Designing a minibinder against a DUF2922 family protein from Lactobacillales: a stepwise review

The target is a DUF2922 family protein from Lactobacillales, possibly one domain of a longer chain, and the binder is a 74-residue minibinder built mostly of helices. Both the complexes and the binding outcomes described here are computed, not measured in a laboratory.

Target sequence: MVTILKLHFKDSLGKDRYIKIAKPKKGLDKETVQKAMQLMVSAHLMQSEGADMLAIPLGAKYVTTTEESVYSDKD

Starting design: GSKIMELLFEVSKALKDIQEIETKKELLDFAEENFSGESKLDGFKDIVSLYYDNEGKTFKELEKEYPDEIEKYA

Backbone model:
Amino acid sequence: MVTILKLHFKDSLGKDRYIKIAKPKKGLDKETVQKAMQLMVSAHLMQSEGADMLAIPLGAKYVTTTEESVYSDKD
Amino acid sequence: GSKIMELLFEVSKALKDIQEIETKKELLDFAEENFSGESKLDGFKDIVSLYYDNEGKTFKELEKEYPDEIEKYA
């Protein structure tokens, strides 16, 4: 079972942009995540062709993936 | 000083606070993966290194101890 945290932004051109946190702490609250996202926006950390790729924080969610094996030739 | 380096210091702290990472290499790898080619990448990596190598120090303390490193990106 693998859990990531996906940070969702709008860029300055109105497109959706995502940053994936591979090893997130569990149980992060809204305030903690919003503060991190707003700091990333304020620092203008990611720009492409004169546009900010992280302009408006929209949300964050934990995404959990599970795998159930049906078949494997490897023990 | 450097307002951009102060912001990047705060970003470093916030990114560490949301992740289960133990080493500066892990945060430096995150920065390279997500901000490759960005003009602020080198300054961000330098402030991450200063943050991890000087545990518990404030940005103002780092400015006093490493003025050349911080003014490079002012």

The starting design lays its first helix along a target helix. Leu7, Leu8, Glu10, Val11 and Ala14 of the binder meet target residues Ala36, Leu39, Met40, Ala43 and Leu45. At the end of that helix, binder Ile18 sits in a pocket formed by target Ile21, Leu28 and Ala36, and its backbone pairs with that of target Lys25. The loop that follows, Gln19 and Glu20, runs beside target Ile21, Lys23 and Lys25. On the second binder helix, Glu26 forms a salt bridge with target Lys23, Phe30 covers target Ile19 and Ile21, and Phe35 covers target Leu45 and Met46. Glu38 and Lys40 complete the site near target His44 to Gln47. Each step below is compared with the best design so far, called the baseline.

Step 1 makes two replacements, Ile18Phe and Phe35Tyr. Ile18 fills the pocket of target Ile21, Leu28 and Ala36, while Phe35 lies on target Leu45 and Met46. In the event of Ile18Phe with Phe35Tyr, affinity for the target will probably decrease sharply, so the baseline stays as it was. Phe18 reaches target Leu5, Leu28, Thr32, Val33 and Ala36 but leaves Ile21, and Tyr35 keeps only Leu45. Binder Glu38 also loses its contact with target Met46 and its hydrogen bond to the backbone of Gln47. A likely reason is that the larger ring at 18 fits the pocket poorly, though the pair cannot be separated.

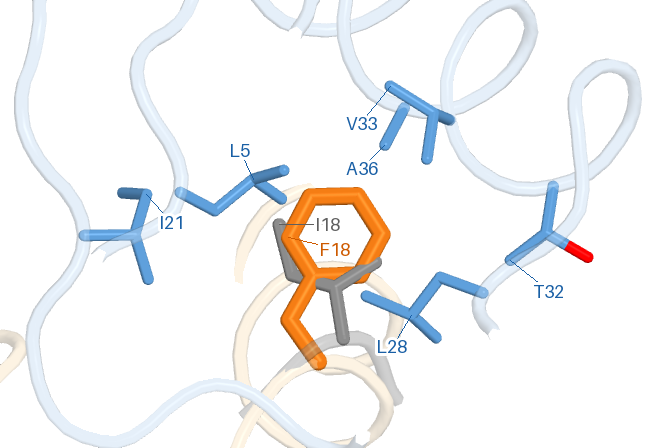
Ile18Phe in close-up, old side chain gray and new one orange, with target residues Leu5, Ile21, Leu28, Thr32, Val33 and Ala36 in blue. The close-ups each come from a single predicted structure, whose polar contacts are dashed; the text follows the consensus of the predictions, so the two can differ.

Step 2 keeps Phe35Tyr and pairs it with Ile18Asp, at the same two contact positions. Once Ile18Asp and Phe35Tyr are in the sequence, affinity is predicted to be much lower, and the baseline is unchanged. The modelled complex is too uncertain for new contacts to be read. The probable problem is a charged side chain placed among the apolar residues that surrounded Ile18.

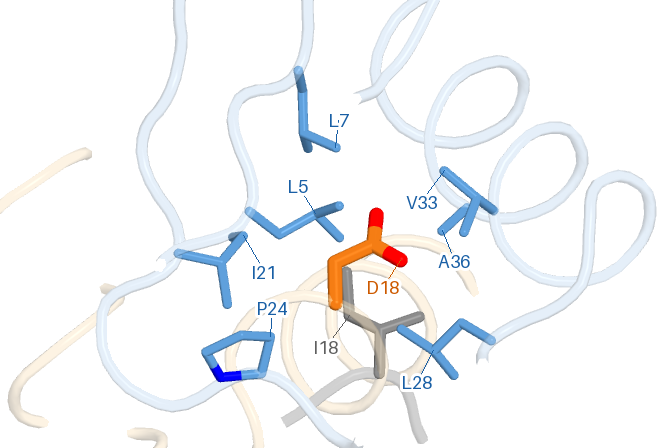
Ile18Asp laid onto the earlier design's pose, with target residues Leu5, Leu7, Ile21, Pro24, Leu28, Val33 and Ala36.

Step 3 combines Ile18Tyr with Glu38Phe. Ile18 is in its pocket as before; Glu38 touches target Met46 and Gln47, and its side chain hydrogen-bonds to the backbone of Gln47. The predicted classification of this double mutant is strongly affinity-reducing, and the baseline holds. Again no reliable placement emerges. Tyrosine is larger than isoleucine and carries a polar hydroxyl, which may suit the pocket badly, while phenylalanine cannot replace the hydrogen bond made by the Glu38 side chain.

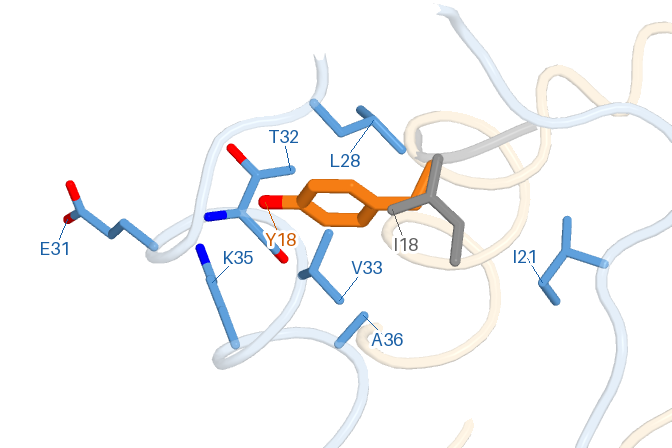
Ile18Tyr laid onto the earlier design's pose, with target residues Ile21, Leu28, Glu31, Thr32, Val33, Lys35 and Ala36.

Step 4 brings in Ala14Gly and Glu38Asp. Ala14 rests against target Ala36, and Glu38 has the contacts just described. Introduce Ala14Gly with Glu38Asp and what you get is a large predicted decline in binding; neither replacement is kept. The model gives no trustworthy contacts for either residue. Aspartate keeps the charge of glutamate but is shorter, so it may not reach Gln47 as well, and glycine makes a helix more flexible. Which of the two matters is open.

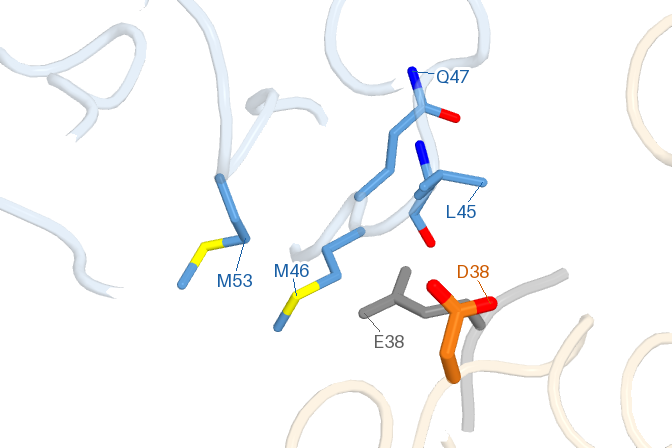
Glu38Asp in close-up, with target residues Leu45, Met46, Gln47 and Met53.

Step 5 tries Ala14Gly again, now beside Phe35Gln. Ala14 touches target Ala36, and Phe35 covers target Leu45 and Met46. In the event of Ala14Gly with Phe35Gln, affinity for the target will probably decrease, and the baseline remains the starting design. Gly14 makes only slight contact with target Ala36 and Leu39, and Gln35 has no steady partner. Elsewhere, Glu38 loses Met46 and its bond to Gln47, while Ile18 gains Thr32 and Phe44 gains Leu45. A polar side chain is likely a weak substitute for an aromatic ring over leucine and methionine.

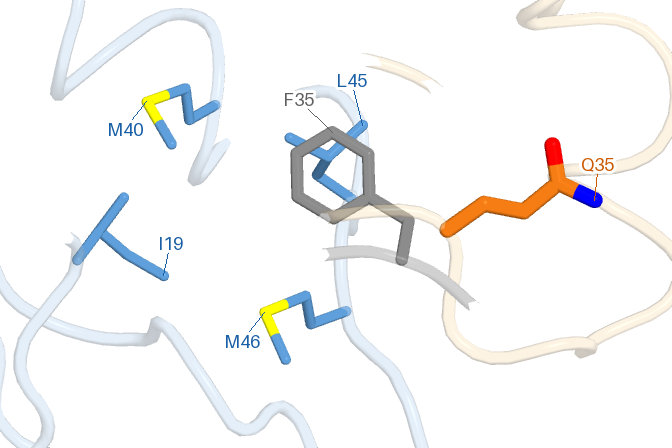
Phe35Gln in close-up, with target residues Ile19, Met40, Leu45 and Met46.

Step 6 makes the replacements Glu20Asn and Asn34Gly. Glu20 pairs backbone to backbone with target Lys23 and lies against Lys23 and Lys25; Asn34 touches target Ile19. Once Glu20Asn and Asn34Gly are in the sequence, affinity is expected to be lower, and both are dropped. Asn20 keeps the backbone pairing and contact with Lys25, and its side chain gains a hydrogen bond to the backbone of target Pro24. Gly34 retains only a faint touch, on Met46. Asparagine is both shorter than glutamate and uncharged, which may weaken its hold beside two lysines, but the loss of the side chain at 34 could matter as much.

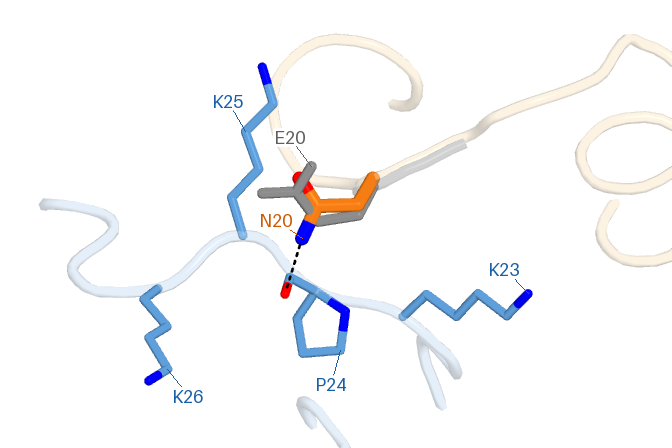
Glu20Asn in close-up, with target residues Lys23, Pro24, Lys25 and Lys26.

Step 7 changes Leu7Ile and Glu20Gln. Leu7 sits on target Ala43, and Glu20 is in place between the lysines. The predicted classification of this pair is affinity-neutral, so the baseline is not replaced. Ile7 still sits on Ala43. Gln20 keeps the pairing with Lys23 and its contacts with both lysines, and adds contact and a side-chain hydrogen bond to the backbone of Pro24. Similar size and preserved contacts probably explain the small effect.

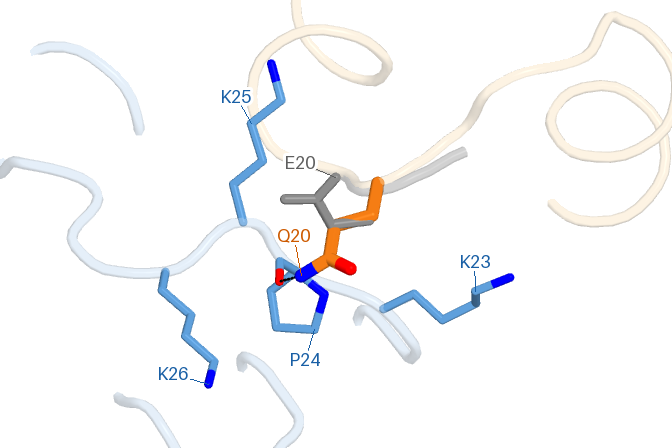
Glu20Gln in close-up, with target residues Lys23, Pro24, Lys25 and Lys26.

Step 8 pairs Gln19Met with Glu38Gln. Gln19 lies on target Ile21, while Glu38 touches target Met46 and Gln47 and bonds to the latter's backbone. Introduce Gln19Met with Glu38Gln and what you get is a predicted improvement in binding. Both are carried forward. Met19 lightly touches target Ile21, Lys23, Pro24 and Lys25, and Gln38 has no steady partner. Binder Ser36 gains a backbone pairing with target Leu45, Phe30 gains Met40, and Phe35 loses Met46. An apolar side chain near Ile21 may help, but these contacts do not fully explain the gain.

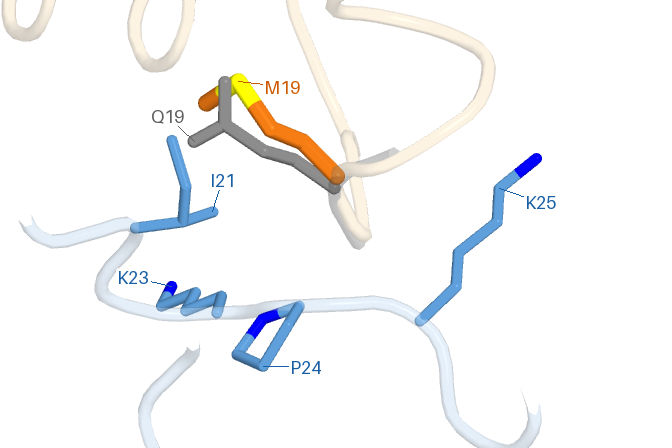
Gln19Met in close-up, with target residues Ile21, Lys23, Pro24 and Lys25.

Step 9 starts from that baseline and makes Ser36Pro and Lys40Asp. Ser36 pairs with the backbone of Leu45, touches Met46 and Gln47, and bonds through its side chain to the backbone of Gln47. The Lys40 side chain hydrogen-bonds to the backbones of target Ala43 and His44. In the event of Ser36Pro with Lys40Asp, affinity for the target will probably decrease, and neither is kept. Pro36 has no steady contact, and Asp40 only grazes Ala43 and His44. Aspartate is shorter than lysine and opposite in charge, so it likely cannot take over those bonds; proline's rigidity may add to the loss.

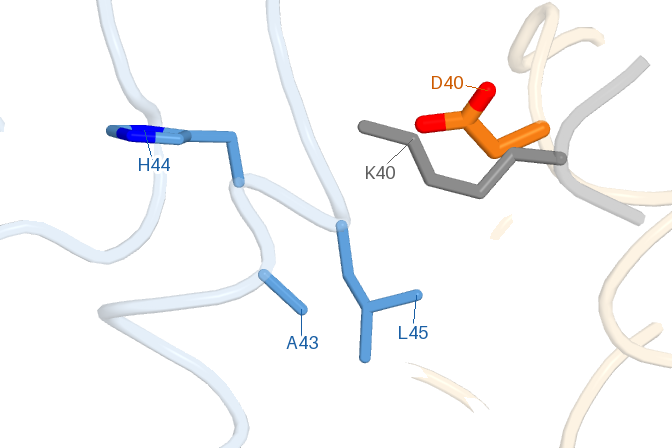
Lys40Asp in close-up, with target residues Ala43, His44 and Leu45.

Step 10 makes three replacements: Ala14Gly, Ser36Gly and Phe44Leu. Ala14 touches target Ala36, Ser36 has the contacts given in the previous step, and Phe44 has no steady partner. Once Ala14Gly, Ser36Gly and Phe44Leu are in the sequence, affinity is predicted to be higher, and all three join the baseline. Gly14 makes slight contact with Ala36 and Leu39, Gly36 has none that lasts, and Leu44 brushes Leu45. Val11 regains Met40, and Phe35 and Gln38 regain Met46. Glycine's flexibility may let the loop settle differently, but the contacts do not show which replacement helps.

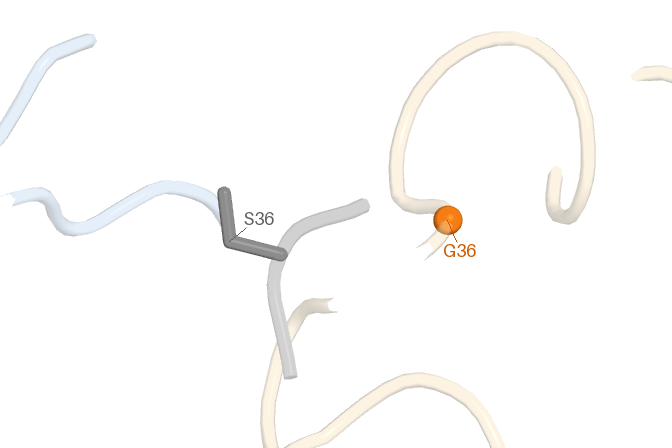
Ser36Gly in close-up, the old binder laid onto the new pose, with no target residue near enough to be drawn.

Step 11 pairs Glu20Asp with Ala31Val. Glu20 is beside target Lys23 and Lys25, and Ala31 touches nothing on the target. The predicted classification of this pair is affinity-enhancing, and both replacements enter the baseline. Asp20 keeps its backbone pairing with Lys23 and its contact with Lys25, and Val31 still has no target contact. Phe35 gains Ile19 as Asn34 loses its firm hold there. Aspartate preserves a negative charge beside the lysines, which may help; what Val31 adds cannot be read from the interface.

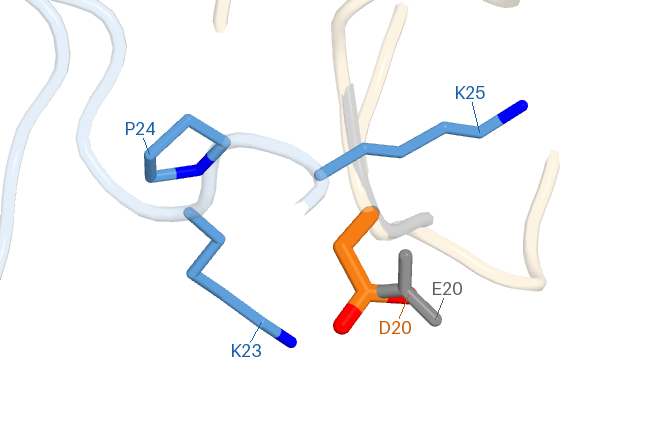
Glu20Asp in close-up, with target residues Lys23, Pro24 and Lys25.

Step 12 tests Leu15Thr and Phe35Glu. Leu15 lies on target Met40, and Phe35 now covers Ile19, Leu45 and Met46. Introduce Leu15Thr with Phe35Glu and what you get is a steep predicted decline in binding, leaving the baseline alone. The model offers no dependable contacts. Both replacements put more polar side chains against apolar target residues, the likely cause, with the charge at 35 the more drastic change.

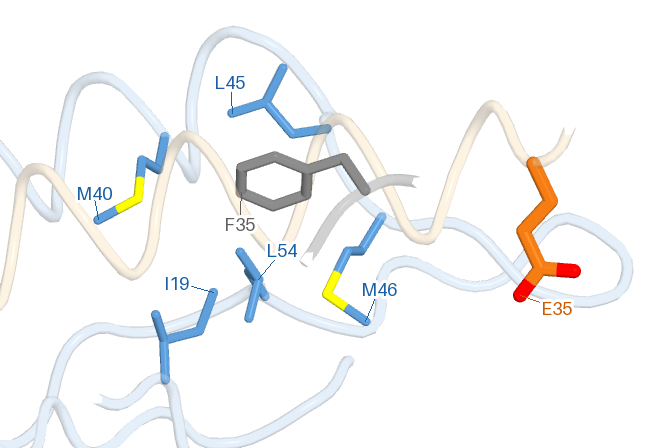
Phe35Glu laid onto the earlier design's pose, with target residues Ile19, Met40, Leu45, Met46 and Leu54.

Step 13 makes Ile18Thr, Phe30Lys and Asn34Asp together. Ile18 now touches target Ile21, Leu28, Thr32, Val33 and Ala36; Phe30 covers Ile19 and Ile21; Asn34 only brushes Ile19 and Met46. In the event of these three replacements, affinity for the target will probably decrease greatly, and the baseline stands. No clear pose remains to describe. Apolar bulk is lost at 18 and a charge arrives at 30, where the target is apolar, so a weakened core is the natural inference.

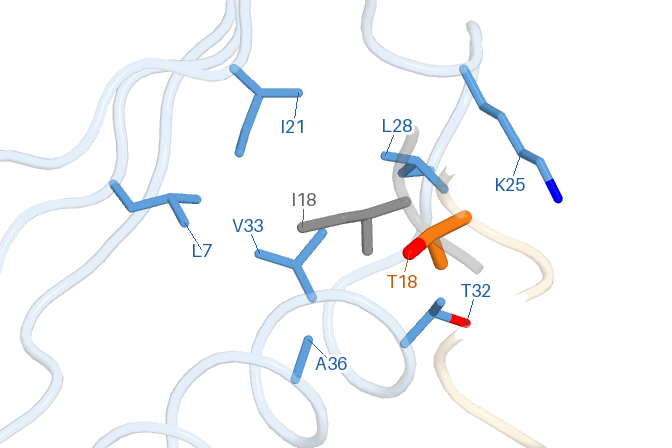
Ile18Thr laid onto the earlier design's pose, with target residues Leu7, Ile21, Lys25, Leu28, Thr32, Val33 and Ala36.

Step 14 moves away from the interface with Glu6Asn and Lys64Arg. Neither old residue has a steady target contact. Once Glu6Asn and Lys64Arg are in the sequence, affinity is predicted to be about unchanged, and they are not adopted. The new side chains have no steady contact either, which fits the result.

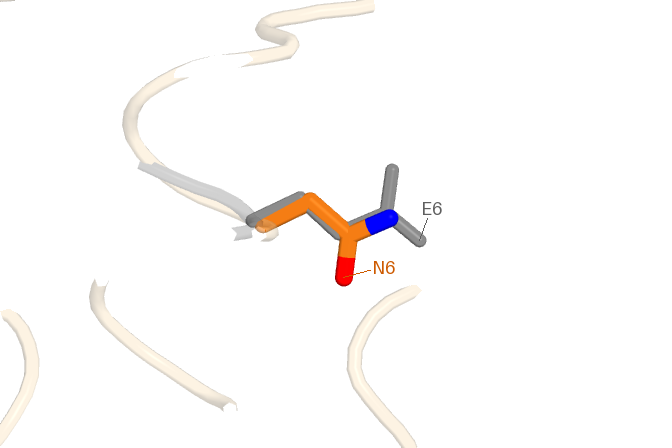
Glu6Asn in close-up, with no target residue near enough to be drawn.

Step 15 makes Leu41Ala and Ala74Ser, again at positions without steady target contact. The predicted classification of this pair is roughly affinity-neutral, and the baseline is kept. Neither new residue meets the target, yet Val11 loses Met40, Phe35 loses Ile19 and Lys40 loses its bond to Ala43. Those shifts would suggest some harm, and the contacts do not explain why little is predicted.

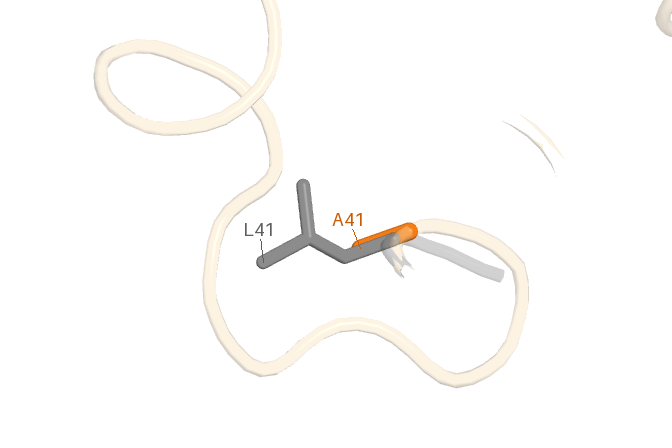
Leu41Ala in close-up, with no target residue near enough to be drawn.

Step 16 joins Glu6Asn to Ala74Ser, neither at a residue that steadily touches the target. Introduce Glu6Asn with Ala74Ser and what you get is essentially no predicted shift in binding, and the baseline does not change. Both positions remain clear of the target, a plausible reason for the small effect.

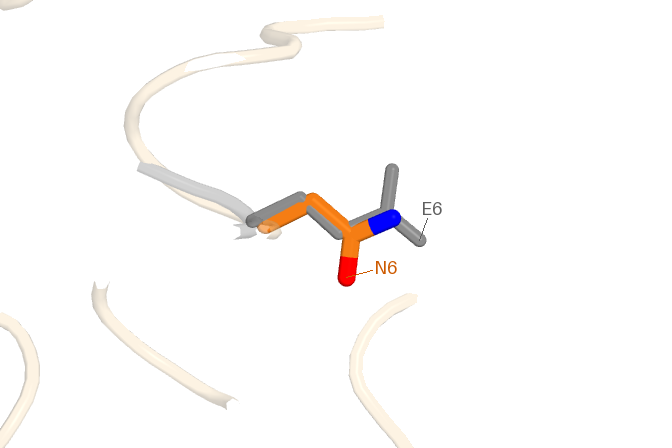
Glu6Asn, here paired with Ala74Ser, in close-up, with no target residue near enough to be drawn.

Step 17 makes Asn34Gly and Phe35Arg. Asn34 brushes target Ile19 and Met46, and Phe35 covers Ile19, Leu45 and Met46. In the event of Asn34Gly with Phe35Arg, affinity for the target will probably fall sharply, so neither is accepted. Gly34 barely meets Met46, and Arg35 has no steady partner. Val11 also loses Met40, and Gln38 loses Met46 and its bond to Gln47. A charged side chain is likely a poor replacement for the aromatic ring on this apolar patch.

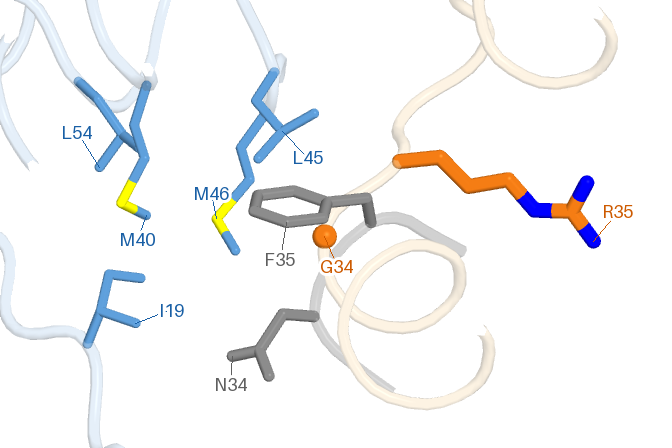
Phe35Arg and Asn34Gly in close-up, with target residues Ile19, Met40, Leu45, Met46 and Leu54.

The best design is therefore the baseline reached at step 11. It carries Ala14Gly, Gln19Met, Glu20Asp, Ala31Val, Ser36Gly, Glu38Gln and Phe44Leu, and is predicted to bind far better than the starting design.

Final design: GSKIMELLFEVSKGLKDIMDIETKKELLDFVEENFGGQSKLDGLKDIVSLYYDNEGKTFKELEKEYPDEIEKYA

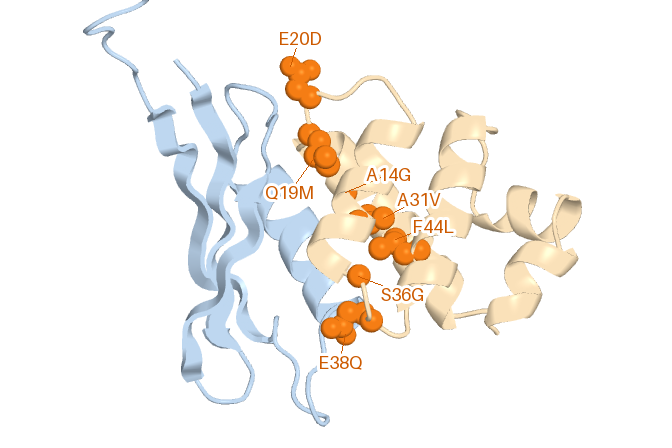
The whole final complex, target pale blue and binder pale orange, with the side chains that differ from the start shown as orange spheres.

What this target wants, as far as the predictions go, is an apolar core with well-placed polar contacts at its edge. Binder position 18 is best left as isoleucine: phenylalanine, tyrosine, aspartate and threonine all come with large predicted losses, though always alongside other replacements. Position 35 favors phenylalanine, since tyrosine, glutamine, glutamate and arginine all appear in weakened designs, again never alone. Phe30, over target Ile19 and Ile21, and Leu15, on target Met40, also look worth keeping, on the thinner evidence of one combined step each.

Beside target Lys23 and Lys25, position 20 accepts aspartate within an improved pair and glutamine within a neutral one, while asparagine appears in a weaker pair. Glu26, which keeps its salt bridge with Lys23 in the final model, is sensible to retain but was never varied. Methionine at 19 and glutamine at 38 arrive together in an improved design, so their credit is shared; phenylalanine and aspartate at 38 both appear in much weaker ones. Lys40 is best kept for its bonds to the backbones of Ala43 and His44, as aspartate there accompanies a loss.

Glycine at 14 depends on its company: it appears in two weakened designs and one improved one. At 36, glycine belongs to an improved set and proline to a weakened pair. Positions 6, 41, 64 and 74 offer little predicted leverage in the changes tried. The predictions favor guarding the apolar contacts first, avoiding charge at 18, 30 and 35, and adjusting the loop residues around them.